The starting design is a 69-residue helical minibinder for a GntR family transcriptional regulator from Corynebacterium. How it sits on the target is uncertain, as the modelling finds no reliable placement for it. All structures and binding outcomes described here are computed, not measured.

Target sequence: MRPDLVTNLPITLNRASADPIPTQIADHIRTLVGRGLLKPSDHVPSTRALSTQLDISRGSAVTAYEQLLAEGFLIAARGSGTCINPAPPAAPPPGPPGGLRLGPPPRAPR

Starting design: SEAEEQEEFRQLLVRVFRRFVRQGPITSEAEAVALGRRFIARNRPGMSEAQIRAHIRDLLAVFREEMAQ

Every swap is in the binder and is made on the running best, initially the starting design.

## Trial 1: V16L, R38Y

With V16L in helix 1 and R38Y in helix 2, the design ranks worse than the start. One swap enlarges a hydrophobic side chain, and the other trades a positive charge for an aromatic ring. Neither design docks convincingly, so contacts cannot explain the result.

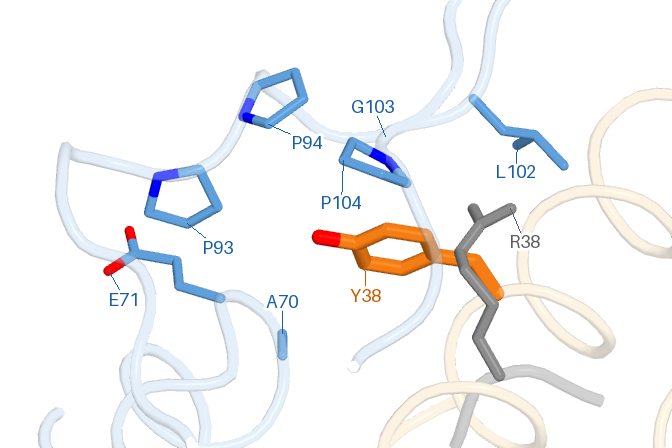
R38Y is shown with target residues including A70 and E71, with the old side chain gray, the new one orange and the target's residues blue. Here and below, any dashes link polar atoms that lie close in one sampled model; the description keeps to bonds found in a majority of the models.

## Trial 2: E5M, R19L, R42L, R44K

Combining E5M and R19L in helix 1, R42L in helix 2 and R44K in the following loop underperforms in silico. Three charged side chains become hydrophobic, while position 44 stays positive. The placement remains uncertain, leaving the cause open.

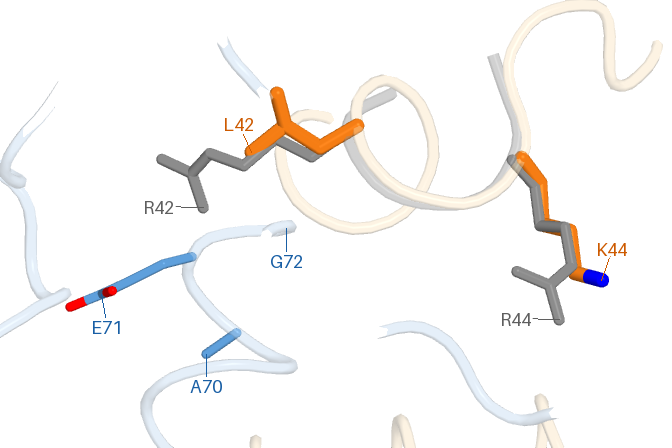
R42L and R44K appear with target A70, E71 and G72, the old binder overlaid on the new pose.

## Trial 3: L12A, R38K, N43R, R44K

When L12A in helix 1 joins R38K and N43R in helix 2 and the loop swap R44K, predicted affinity falls. Alanine removes hydrophobic bulk, and arginine replaces a short amide with a long, charged group. There are still no dependable contacts to interpret, and the start remains the running best.

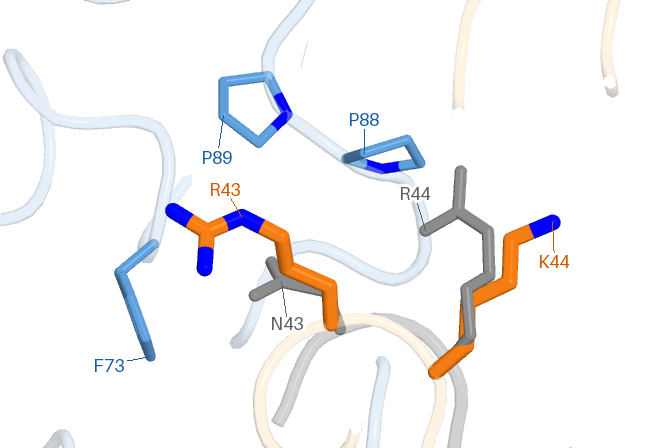
N43R and R44K appear with target F73, P88 and P89, the old binder overlaid on the new pose.

## Trial 4: E2D, L35F

The pairing of E2D in helix 1 and L35F in helix 2 is predicted to be advantageous. The binder now takes a defined position, with its F35 against A70 in a target helix, while binder D2 makes no consistent contact. Alanine's small side chain plausibly leaves room for a broad ring, although neither swap is tested alone. Both are carried forward.

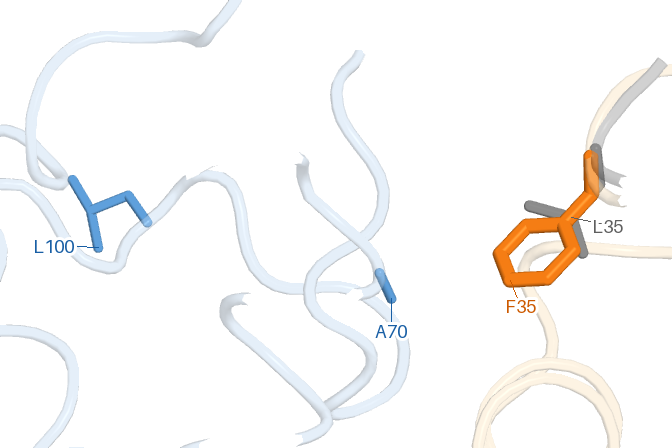
L35F is shown with target A70 and L100.

## Trial 5: N43M

N43M, at the end of helix 2, makes the modelled interaction much weaker. In the running best, binder N43 hydrogen-bonds to the backbone of A76 in a target strand. Methionine has no amide to offer that backbone, which may be why the variant loses its defined placement.

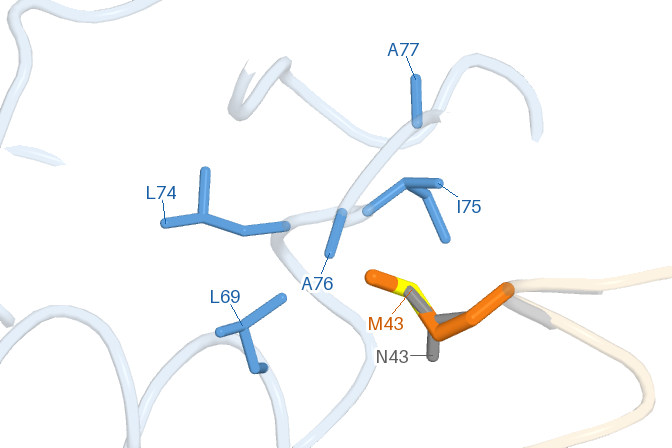
N43M is overlaid on the earlier pose, with target L69 and L74 to A77.

## Trial 6: E5W, R15P, Q23Y, R44I

A variant with E5W, R15P and Q23Y in helix 1 and the loop swap R44I ranks far worse. Beforehand, binder R15 forms a salt bridge with target E66, and binder Q23 grazes target Q67. Binder E5 and R44 lie against target R78, with R44 also hydrogen-bonding to the target's A76 backbone. Afterwards, no pose is reliable. Lost polar contacts and a helix-disrupting proline could both contribute.

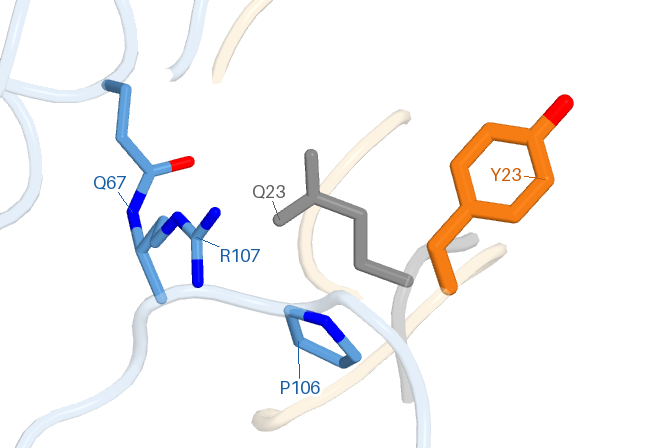
Q23Y is overlaid on the earlier pose, with target Q67, P106 and R107.

## Trial 7: L12I

Predicted affinity falls with L12I in helix 1. Binder L12 rests against target L69, whereas the isoleucine variant cannot be placed with confidence. The two side chains are the same size, but isoleucine branches closer to the backbone, suggesting that shape matters at this hydrophobic contact.

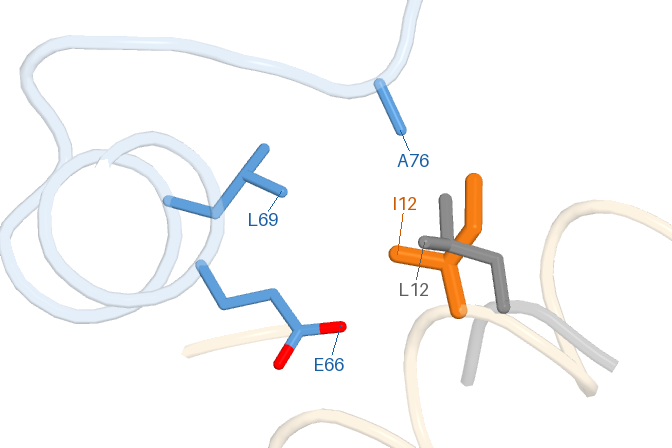
L12I is shown with target E66, L69 and A76.

## Trial 8: R44K

On its own, the loop swap R44K is predicted to be severely damaging. Binder R44 hydrogen-bonds to the target's A76 backbone and lies along target R78 despite their like charges. With lysine, the docking becomes uncertain. Since the charge is preserved, the likely loss is arginine's flat guanidinium group, which can stack and donate hydrogen bonds in several directions.

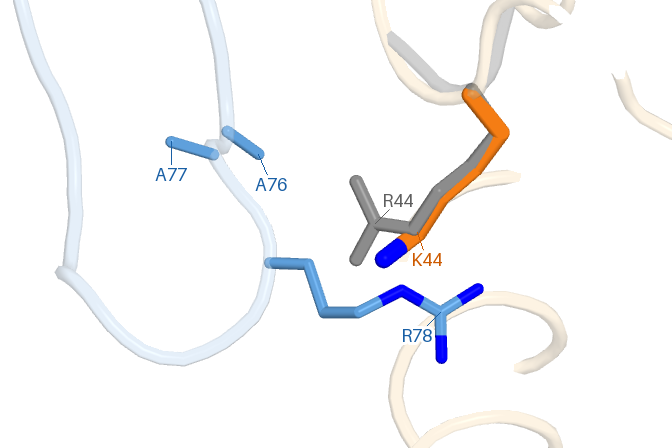
R44K is overlaid on the earlier pose, with target A76, A77 and R78.

## Trial 9: F39L

F39L in helix 2 outperforms the running best in silico. The phenylalanine packs against target L69, which the smaller leucine only brushes, but binder V16 now reaches that same residue. Packing seems to be redistributed between the two binder helices, which may account for the gain. The swap is kept.

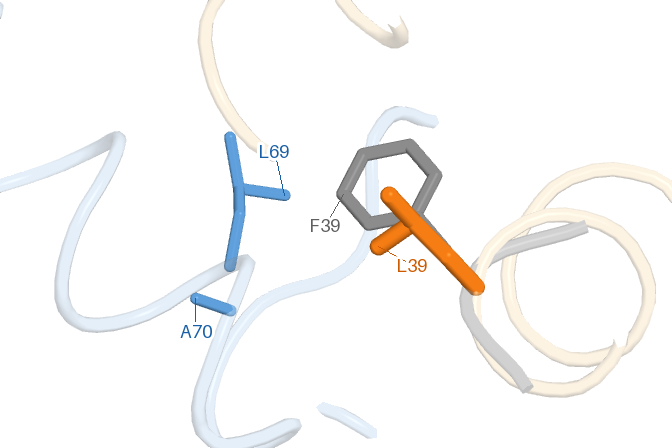
F39L is shown with target L69 and A70.

## Trial 10: E5W, R19Y

With E5W and R19Y in helix 1, predicted affinity falls sharply. In the running best, binder E5 forms a salt bridge with target R78 and a hydrogen bond to the target's G79 backbone. Binder R19 lies across target T63 and E66, pairing with the latter's charge. Neutral aromatics cannot replace either salt bridge, a plausible reason why this variant finds no settled position.

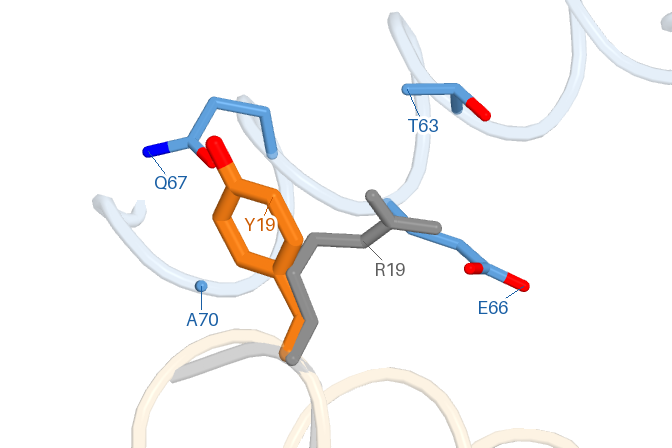
R19Y is overlaid on the earlier pose, with target T63, E66, Q67 and A70.

## Trial 11: P25K

P25K, in the loop after helix 1, makes the modelled interaction much stronger. Neither residue contacts the target consistently here, but the binder shifts and its F20 gains packing against target E71. The benefit may be indirect, with the removal of proline's backbone constraint letting the helices settle differently. This variant becomes the running best.

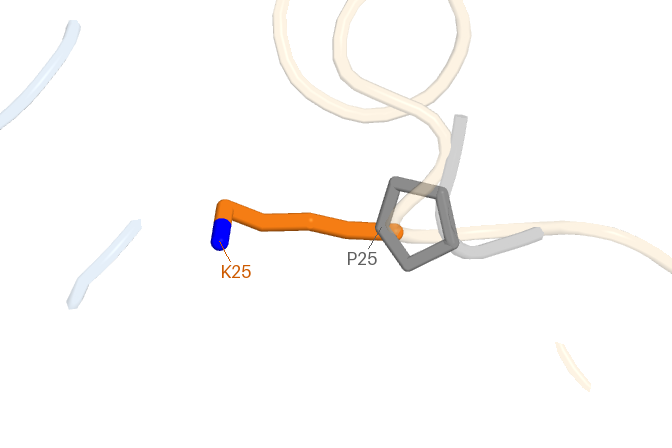
P25K is shown with no target residue near enough to draw.

## Trial 12: F20Q

F20Q in helix 1 is predicted to be tolerated, ranking about the same. The ring covers target A70 and E71, while glutamine keeps the A70 contact and hydrogen-bonds to target Q67. As the pose shifts, binder E5 bonds to the target's G79 backbone and binder L12 meets target L69. Meanwhile, binder R15 and R19 lose packing against target E66 and Q67 respectively, and binder Q23 loses its hydrogen bond to Q67. Gains and losses appear to cancel, and the swap is not kept.

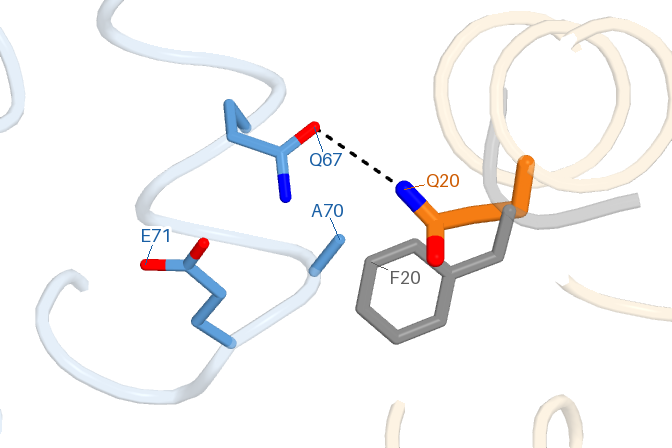
F20Q is shown with target Q67, A70 and E71.

## Trial 13: F20Q, Q23L, G36A, L39F

When F20Q and Q23L in helix 1 accompany G36A and L39F in helix 2, predicted affinity rises. Binder Q20 touches target A70 and takes over the hydrogen bond to target Q67 from position 23, where leucine makes only glancing contact. The binder's restored F39 and its L12 pack against target L69 as binder V16 leaves it, and binder R19 loses its packing against target T63 and E66.

Binder A36, like the glycine before it, has no consistent target contact but may steady its helix. No single swap can take the credit, and all four are carried forward.

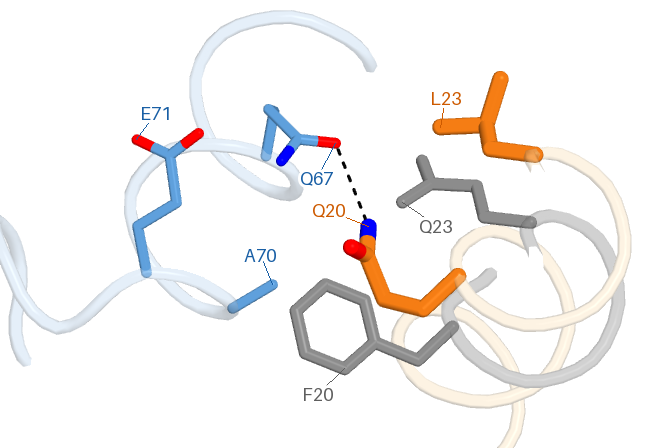
F20Q and Q23L are shown with target Q67, A70 and E71.

## Trial 14: L12N, Q20S, F39W, R42Q

The combination of L12N and Q20S in helix 1 with F39W and R42Q in helix 2 underperforms badly in silico. In the running best, binder L12 and F39 share target L69, binder Q20 bonds to target Q67, and binder R42 rests on target G72. The variant has no trustworthy pose. A polar residue at 12 and a shorter reach at 20 are possible causes, but the swaps cannot be separated.

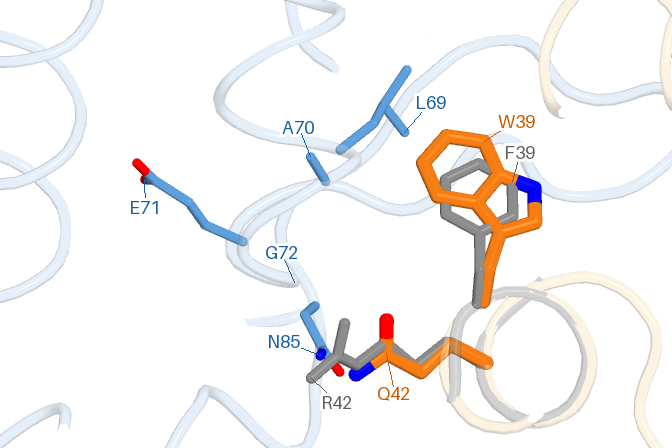
R42Q and F39W are overlaid on the earlier pose, with target L69 to G72 and N85.

## Trial 15: D2Q, F39W

D2Q in helix 1 together with F39W in helix 2 ranks far worse. Binder D2 by now forms a salt bridge with target R78, whereas glutamine makes no lasting contact. Tryptophan packs against target L69 and A70 and hydrogen-bonds to the L69 backbone. The lost charge pair, the ring's bulk, or both may outweigh these added contacts.

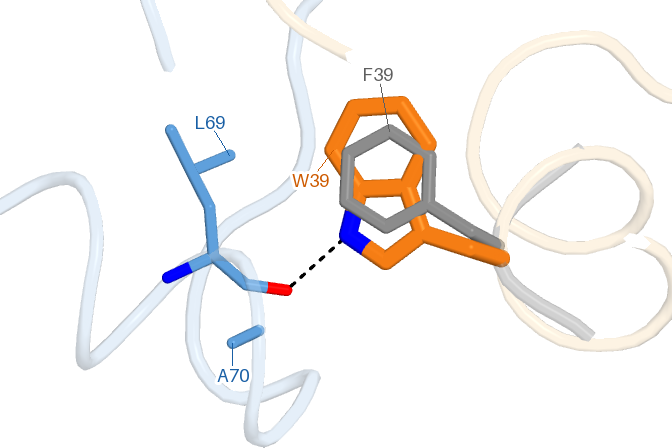
F39W appears with target L69 and A70, the old binder overlaid on the new pose.

## Trial 16: R19L, Q20H

Together, R19L and Q20H in helix 1 are predicted to be highly damaging. Binder R19 only skims target T63 and Q67, while binder Q20 bonds to Q67 and touches target A70. The variant's placement is uncertain. Histidine may not match glutamine's reach, and leucine removes a positive charge near target E66, so either could contribute.

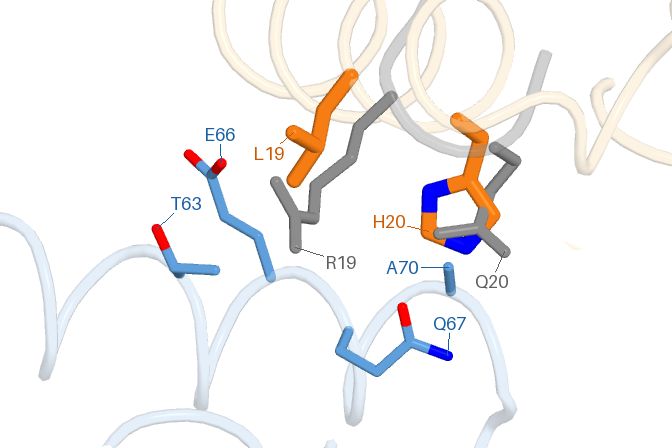
Q20H and R19L are shown with target T63, E66, Q67 and A70.

## The overall best and what the target wants

The design from trial 13 is the overall best. It carries E2D, F20Q, Q23L, P25K, L35F and G36A, ranks far better than the start, and has a confidently predicted interface.

Final design: SDAEEQEEFRQLLVRVFRRQVRLGKITSEAEAVAFARRFIARNRPGMSEAQIRAHIRDLLAVFREEMAQ

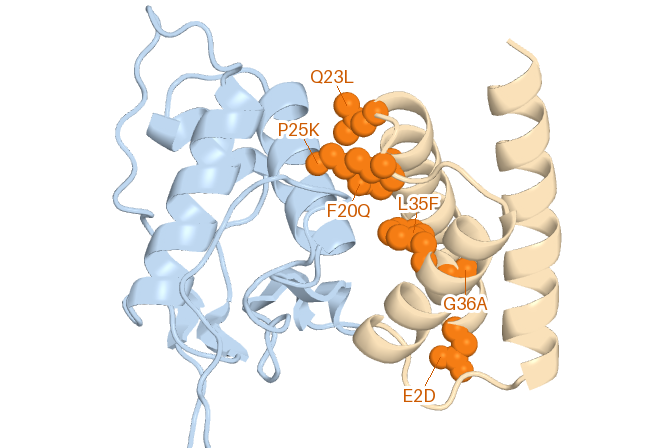
The whole final complex has the target in pale blue, the binder in pale orange and side chains that differ from the start as orange spheres.

The predictions favor hydrophobic cover for the target helix bearing E66, L69 and A70, supplied by binder L12, V16, F35 and F39. Leucine is preferred to isoleucine at 12, while either leucine or phenylalanine can serve at 39, depending on the accompanying swaps.

Around that patch, they favor matched polar partners: binder D2 for target R78, binder R15 for target E66, and binder Q20 for target Q67, although phenylalanine at 20 does about as well when compared directly. Single swaps give the clearest support to binder N43 and R44, which both bond to the target's A76 backbone, and to lysine over proline at 25, which touches target P97 in the final model.

The predictions argue against methionine at 43 and even the charge-preserving lysine at 44. Less certainly, because these swaps come in groups, they also disfavor tryptophan at 39, proline within helix 1, and neutral replacements for salt-bridging residues.